Side-chain preferences of a nanobody designed against a RelE/ParE family toxin

The target was a type II toxin-antitoxin system RelE/ParE family toxin from Actinomycetes: MYLIVPDTDTTEQIAALPTEVLREFAEILSVLELTPWAGQPQNADNPDGAVRRWTFGPAHAGQLVYLIDDRAREVHLLMVQWFGTLGDQP

The starting binder was a nanobody: ELQLVESGGGLVQAGGSLTVSCAASGFTSDVHFMTWSRQAPGKERELVATIKSSGSIHYADTVKGRFTISRDNAKNTLYLQMNSLKPEDTAMYYCARLDLGGYISHYWGQGTQVTVSG

A model of the two together, with the target as the first chain:
């Protein structure tokens, strides 16, 4: 099982997500704890790369980018962005 | 030990009201969100309501105007007040929490049964 490791920037990005997509986002993180390699490679030219991407929300307006550290059994969140209509603001 | 424990489920007549509770213990994070979800027999689990630690709330369309999510920070307890209950609201109701302090952790309760009879 992998530990999910945010930083200050990604914590703020998660907190700013529209409230209506938070359950789907939490479910994605649960999948990453077990099978983080199931995400799409961030660079299609490096399909075995440890930087992965997962889209979420209506019209795939949400994007999670993360780095798998297989040795440490950690998933480091690199970016959480929402490109949809205005949601909740902090 | 970090725990979520639901309670308050039971049998209620259609049109009645019921409040279910979720007692959270051991959590210290300032940034989190909590949900109520439900699962009826033969159906997939569906989201009912979400509340952020900031106070922002979202309800599923099927419960808007009838259900109210709230928190009591002094008791570390999440509530779901359910009014104007319908037989379609019959389900196991689950509390969950996504904690954003340190490592991100997702916690689930065991659920409490709500049964609405006509």
């Amino acid at each position: 099982m992998y530990l999910i490791v945010p930083d200050t920037d990604t914590t703020e990005q998660i907190a700013a997500l529209p409230t209506e997509v938070l359950r789907e986002f939490a479910e994605i993180l649960s999948v990453l704890e077990l099978t983080p390699w199931a995400g799409q490679p961030q660079n299609a030219d490096n399909p075995d790369g440890a930087v992965r991407r997962w889209t979420f929300g209506p019209a795939h307006a949400g994007q999670l980018v993360y780095l798998i550290d297989d040795r440490a059994r950690e998933v480091h969140l690199l970016m959480v962005q929402w490109f949809g209509t205005l949601g909740d603001q902090p | 030990e970090l725990q979520l424990v639901e309670s308050g489920g039971g049998l209620v007549q259609a049109g009645g009201s019921l409040t279910v509770s979720c007692a959270a213990s051991g959590f210290t994070s300032d940034v989190h969100f909590m949900t109520w979800s439900r699962q009826a027999p033969g159906k997939e689990r569906e989201l009912v309501a979400t509340i952020k630690s900031s106070g922002s709330i979202h309800y599923a369309d099927t419960v808007k105007g009838r259900f109210t999510i709230s928190r009591d920070n002094a008791k570390n307890t999440l509530y779901l007040q359910m009014n104007s209950l319908k037989p379609e609201d019959t389900a196991m109701y689950y509390c969950a929490r996504l904690d954003l302090g340190g490592y991100i952790s997702h916690y689930w309760g065991q659920g409490t049964q709500v049964t609405v009879s006509g």

The site had two parts. On the target's helical face, Thr19, Leu22, Arg23 and Ala26 met residues from the binder's three complementarity-determining regions (CDRs) and framework. Alongside, the target strand from Leu3 to Val5 lay against CDR3. Residues are numbered sequentially along each chain, not by an antibody scheme.

All structures and binding outcomes were computed predictions, and none came from an assay. Each candidate was built from, and compared with, the best design so far, termed the incumbent. All swaps were in the binder.

(1) His32→Phe replaced a CDR1 residue with no consistent target contact. Following the swap, the complex was predicted to be more stable, and this candidate became the incumbent. Phe32 lay against target Ile14, Ala15 and Leu22. Covering this nonpolar patch apparently outweighed two losses: binder Leu98's contact with target Leu29, and binder Tyr103's hydrogen bond to target Glu74.

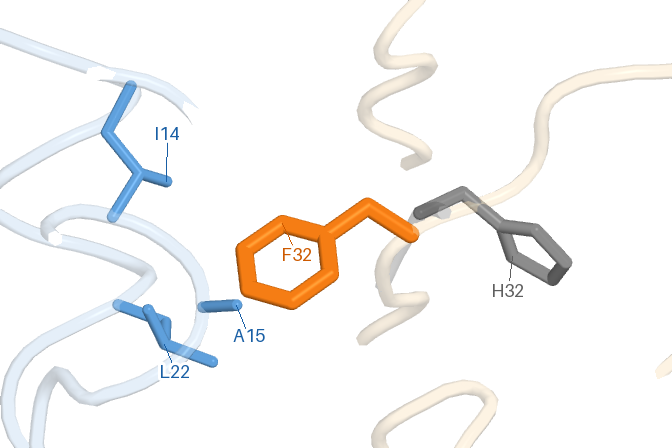
His32→Phe beside target Ile14, Ala15 and Leu22, with the old side chain gray, the new one orange and target residues blue. Dashes in these pictures mark polar contacts in a single prediction; a bond that most other predictions lack is treated as absent in the text.

(2) Phe33→Lys in CDR1 and Tyr103→Leu in CDR3 replaced rings touching target Leu22 and Leu3, respectively. The candidate was expected to bind far less readily, and no reliable pose emerged. Lost aromatic packing was a plausible cause, but neither swap could be singled out.

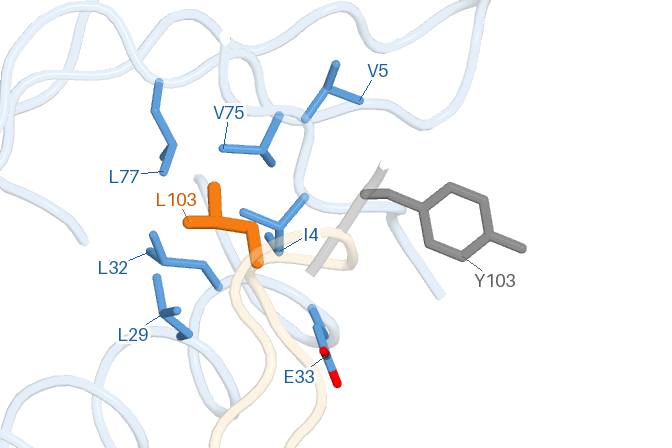
Tyr103→Leu, laid onto the earlier design's pose, near target Ile4, Val5, Leu29 and Leu77.

(3) Ile104→Arg altered a CDR3 residue that shared a backbone hydrogen bond with target Ile4 and nestled among target Ile4, Pro6 and Leu29. In the model, the swap greatly impaired binding, leaving the nanobody's placement uncertain. A long, charged side chain presumably suited this hydrophobic recess poorly.

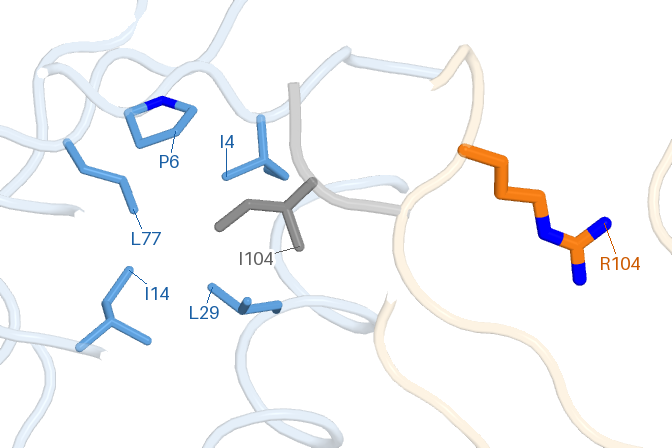
Ile104→Arg, laid onto the earlier design's pose, near target Ile4, Pro6, Ile14, Leu29 and Leu77.

(4) Thr50→Pro changed a CDR2 residue resting against target Thr19 and Leu22. Once it was made, the predicted interaction was severely undermined, with no dependable geometry. Proline restricts the backbone and lacks an amide hydrogen, so it may have distorted CDR2.

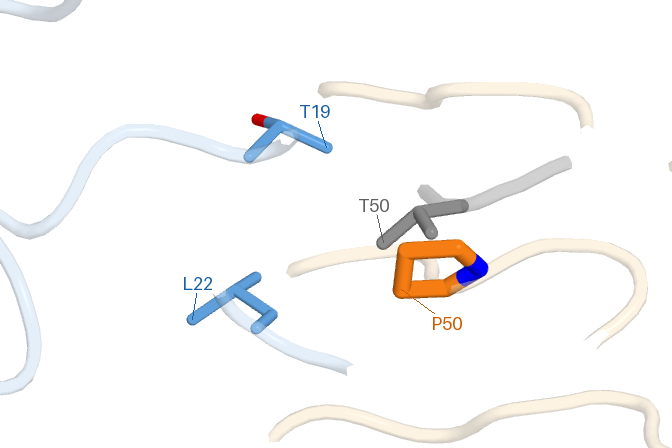
Thr50→Pro beside target Thr19 and Leu22.

(5) Phe33→Leu was paired with His58→Tyr in CDR2; the phenylalanine had touched target Leu22, and the histidine target Thr19 and Glu20. This candidate was predicted to bind far more loosely and could not be placed reliably. Reduced bulk at binder position 33, added bulk at 58, or both could have been responsible.

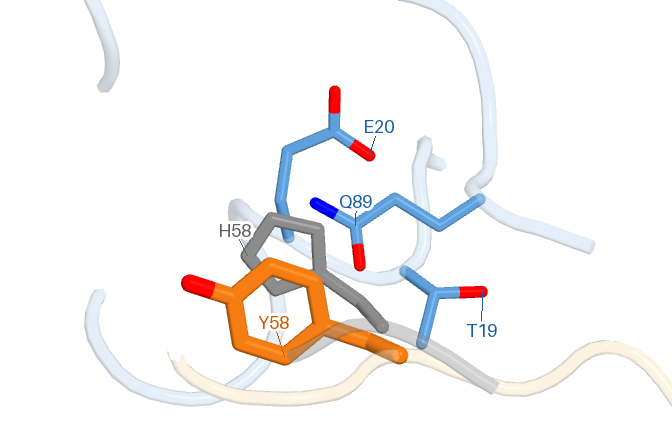
His58→Tyr beside target Thr19, Glu20 and Gln89.

(6) Leu98→Asn replaced a CDR3 side chain lying against target Ala26. Following the swap, the modelled complex was much less stable and its arrangement unresolved. A polar amide was probably a poor partner for alanine's methyl group.

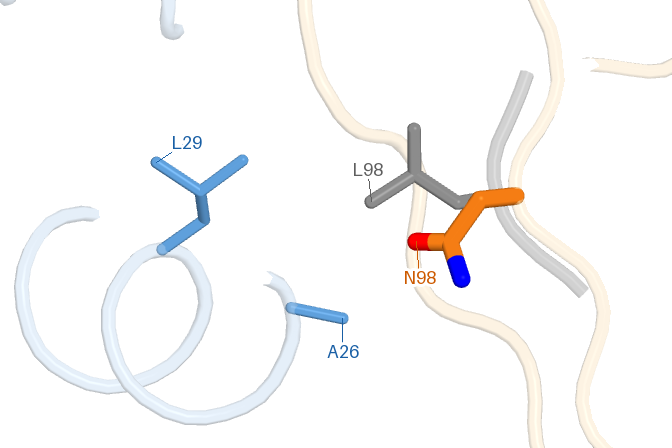
Leu98→Asn, laid onto the earlier design's pose, near target Ala26 and Leu29.

(7) Gly101→Tyr added a ring where CDR3 only grazed target Pro6. The nanobody was now expected to bind much less readily, with no trustworthy pose. So slight a contact did not explain the loss; the loop may have needed glycine's conformational freedom.

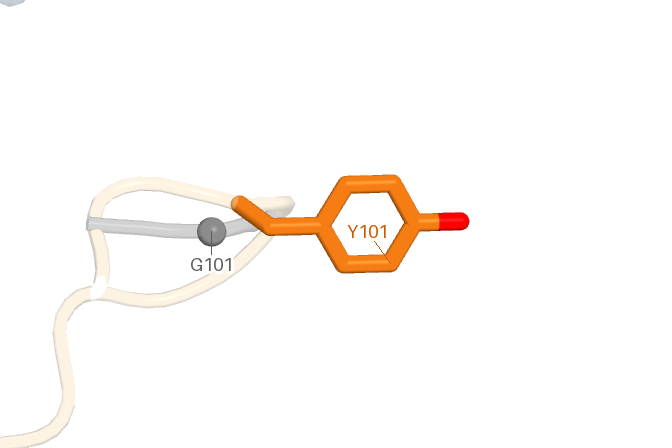
Gly101→Tyr, with no target residue close enough to be drawn.

(8) Phe33→Glu put a carboxylate in place of the ring touching target Leu22. By prediction, this sharply impaired binding, and no firm contacts could be assigned. The swap probably both removed hydrophobic packing and brought charge against a nonpolar surface.

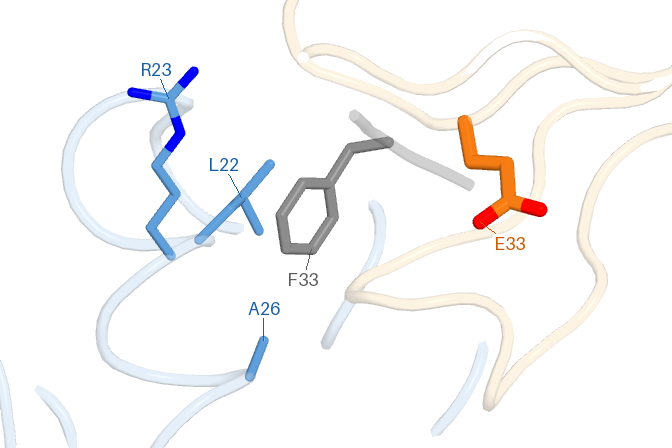
Phe33→Glu beside target Leu22, Arg23 and Ala26.

(9) Leu98→Met and Gly102→Val were combined in CDR3, where the leucine touched target Ala26 and the glycine brushed target Val5 and Pro6. Once both were made, the predicted interaction was strengthened, and both were carried forward. Met98 still met target Ala26, while Val102 only skimmed target Ile4, Val5 and Pro6. These contacts did not reveal which swap helped.

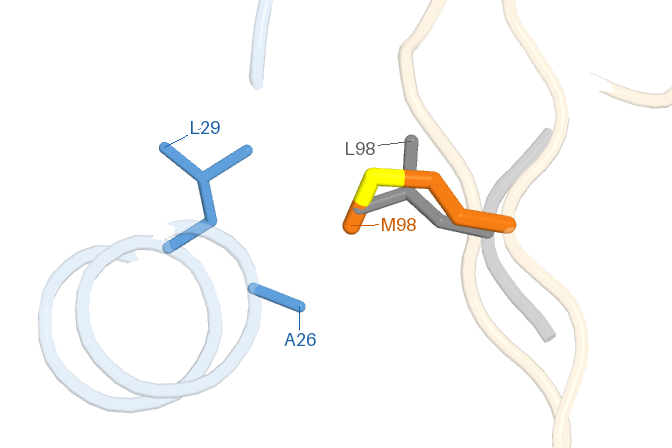
Leu98→Met beside target Ala26 and Leu29.

(10) Val102→Gly removed the side chain skimming target Ile4 to Pro6. The candidate was predicted to bind about as tightly as the incumbent, which therefore kept Val102. Glycine made the same faint contacts, and binder Lys52 gained a salt bridge to target Asp88. Since valine appeared dispensable, Met98 probably accounted for the preceding gain.

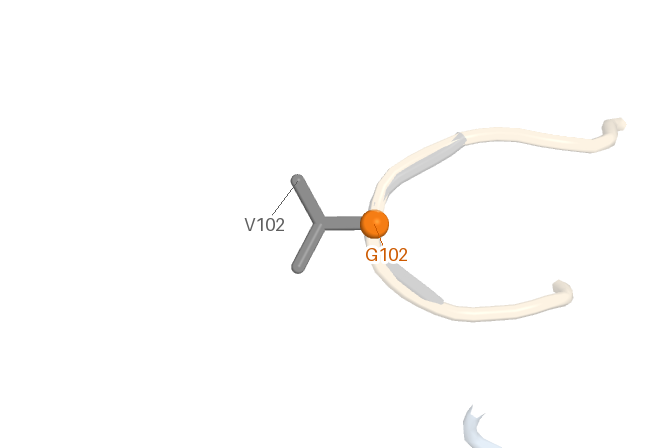
Val102→Gly, with no target residue near enough to be shown.

(11) Phe33→Ile exchanged the ring on target Leu22 for a branched aliphatic group. Following this swap, the computed complex was far less stable and lacked a well-defined pose. Hydrophobicity alone seemed insufficient here, suggesting that the ring's size and flatness mattered.

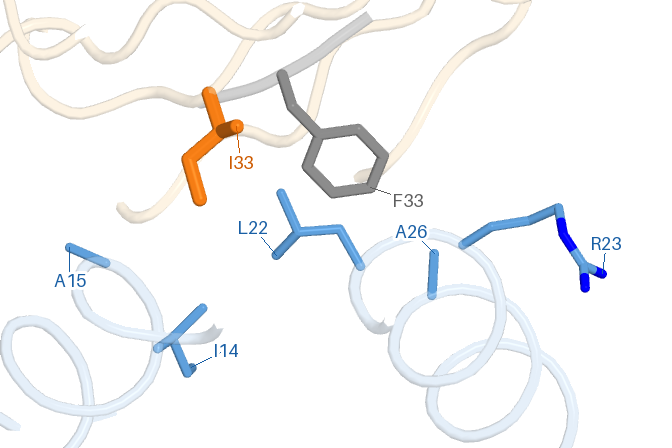
Phe33→Ile near target Ile14, Ala15, Leu22, Arg23 and Ala26.

(12) Tyr103→Leu, now made alone, replaced a ring spanning target Leu3 and Val5. The nanobody was predicted to bind far less readily, and its position was uncertain. Leucine probably could not cover the strand as broadly as tyrosine had.

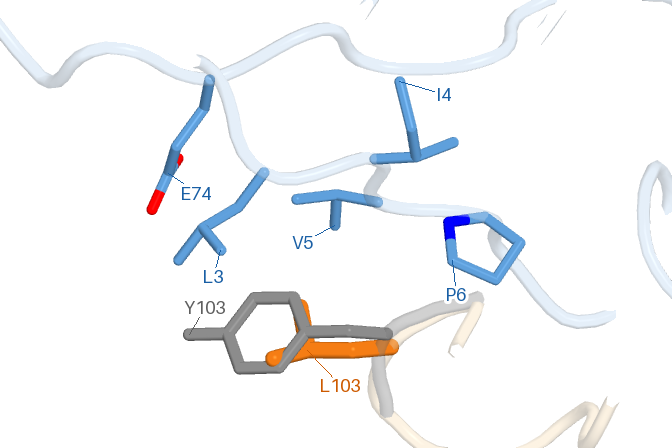
Tyr103→Leu near target Leu3, Ile4, Val5, Pro6 and Glu74.

(13) Met98→Phe enlarged the side chain facing target Ala26. According to the model, the swap impaired binding, although Phe98 kept that contact and also reached target Leu29. Flexible methionine may have fitted the helix better than either a rigid ring or branched leucine.

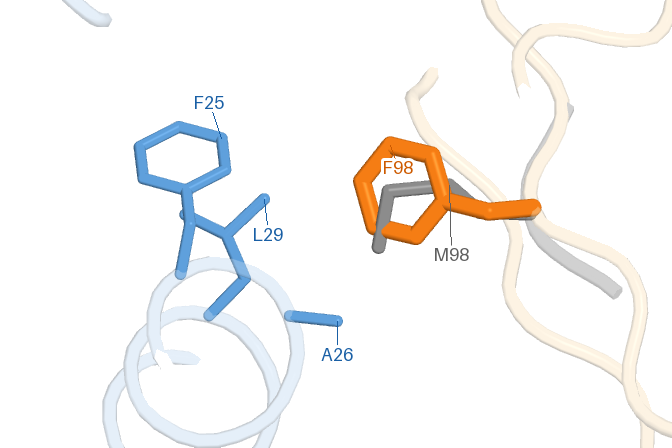
Met98→Phe beside target Phe25, Ala26 and Leu29.

(14) His106→Ile replaced a CDR3 residue that touched and hydrogen-bonded to target Ser30. Once it was made, the modelled interaction was strengthened, giving a new incumbent. Ile106 settled against target Ala26 and Leu29, while binder Phe33 gained contacts with target Arg23 and Ala26, and binder Met98 with target Phe25. Closer nonpolar packing apparently more than repaid the lost hydrogen bond.

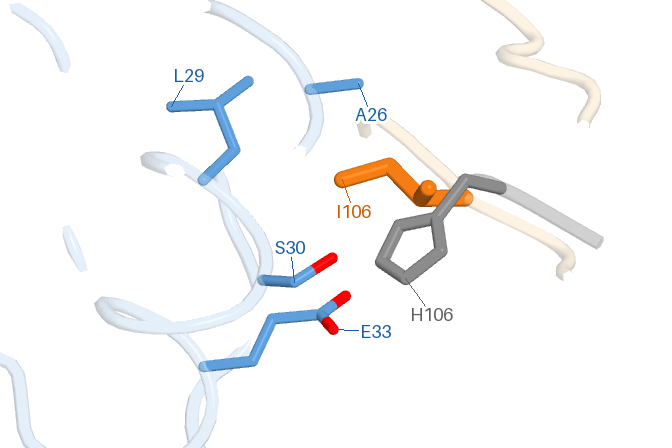
His106→Ile beside target Ala26, Leu29, Ser30 and Glu33.

(15) Phe33→Leu accompanied Ile57→Thr in CDR2; the ring had covered target Leu22, Arg23 and Ala26, whereas the isoleucine scarcely reached target Thr19. This candidate was expected to bind much more loosely. Leu33 retained only target Leu22, and Thr57 stayed peripheral. Binder Thr50 also lost target Leu22, and binder Met98 lost target Phe25. The pattern suggested the missing ring as a cause, although the swaps were not separated.

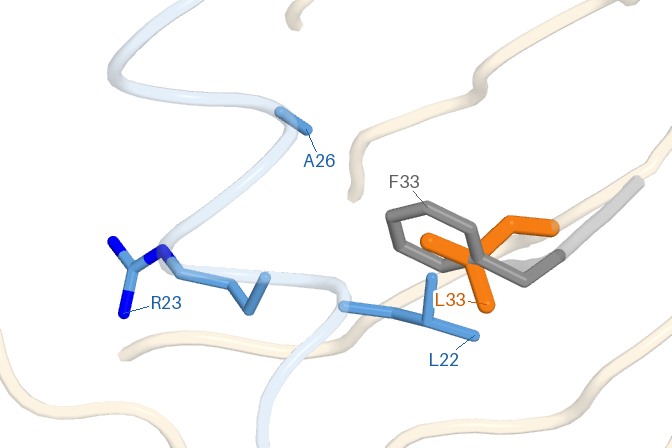
Phe33→Leu beside target Leu22, Arg23 and Ala26.

(16) Gly101→Thr introduced a branched side chain where CDR3 brushed target Pro6. Following the swap, the complex was predicted to be far less stable. Thr101 remained marginal, but neighbouring binder Leu100 lost contact with target Ile14. As with tyrosine, replacing this glycine may have reshaped the loop.

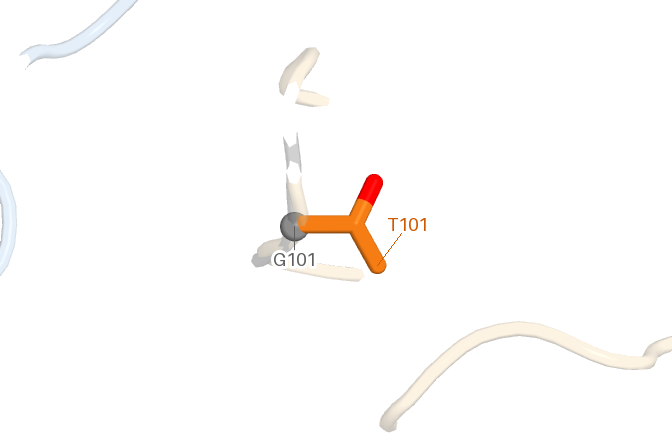
Gly101→Thr, with no target residue within drawing distance.

(17) Ile57→Gln and Leu100→Asp replaced, respectively, a residue grazing target Thr19 and one resting on target Ile14. The candidate was expected to bind far less readily. Gln57 stayed peripheral and Asp100 only brushed target Thr11, while binder Phe32 gained target Thr11 but lost target Ala15 and Leu22. Charge beside the hydrophobic patch plausibly disturbed it, though a contribution from Gln57 could not be excluded.

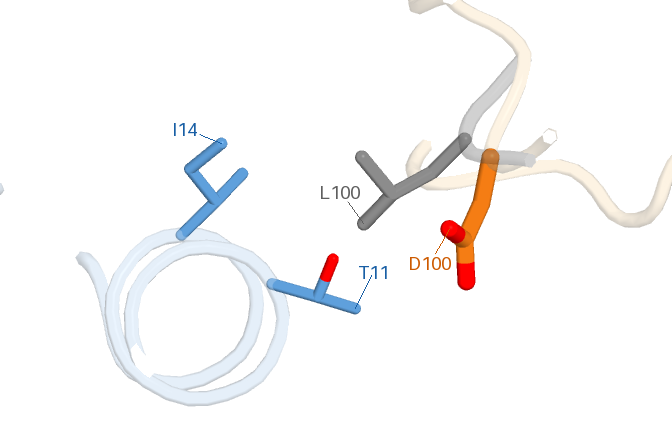
Leu100→Asp near target Thr11 and Ile14.

Candidate 14 was the best overall and was predicted to bind far better than the starting design. It carried His32→Phe, Leu98→Met, Gly102→Val and His106→Ile: ELQLVESGGGLVQAGGSLTVSCAASGFTSDVFFMTWSRQAPGKERELVATIKSSGSIHYADTVKGRFTISRDNAKNTLYLQMNSLKPEDTAMYYCARMDLGVYISIYWGQGTQVTVSG

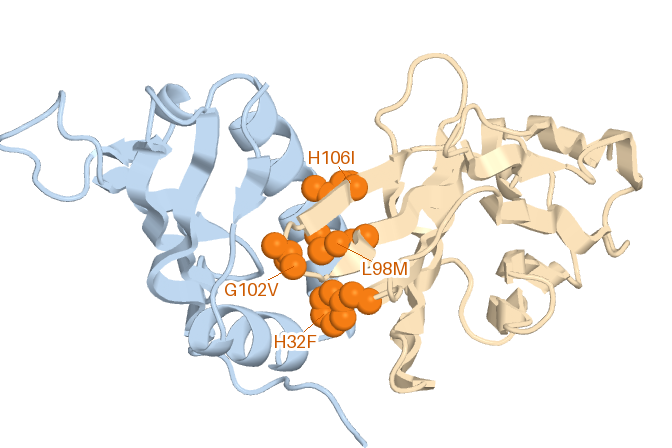
The final complex, with the target pale blue, the binder pale orange and side chains differing from the start as orange spheres.

The predictions favored a binder that covered the target's helical face with well-fitted nonpolar side chains: Phe32 over target Ile14, Ala15 and Leu22; Phe33 over target Leu22, Arg23 and Ala26; flexible Met98 against target Phe25 and Ala26; and Ile106 against target Ala26 and Leu29. Along the strand, they favored aromatic Tyr103 across target Leu3 and Val5, and hydrophobic Ile104 with its backbone bonded to target Ile4. The best design also kept binder Leu100 on target Ile14, and binder Thr50, Lys52 and His58 around target Thr19, although of these only Thr50 was varied alone.

In the binder, the predictions disfavored charge at positions 33 and 104, and possibly 100; loss of the ring at 33 or 103; a polar amide or, less severely, a ring at 98; and proline at 50. Position 102 accepted glycine or valine, whereas position 101 favored glycine despite having almost no contact with the target.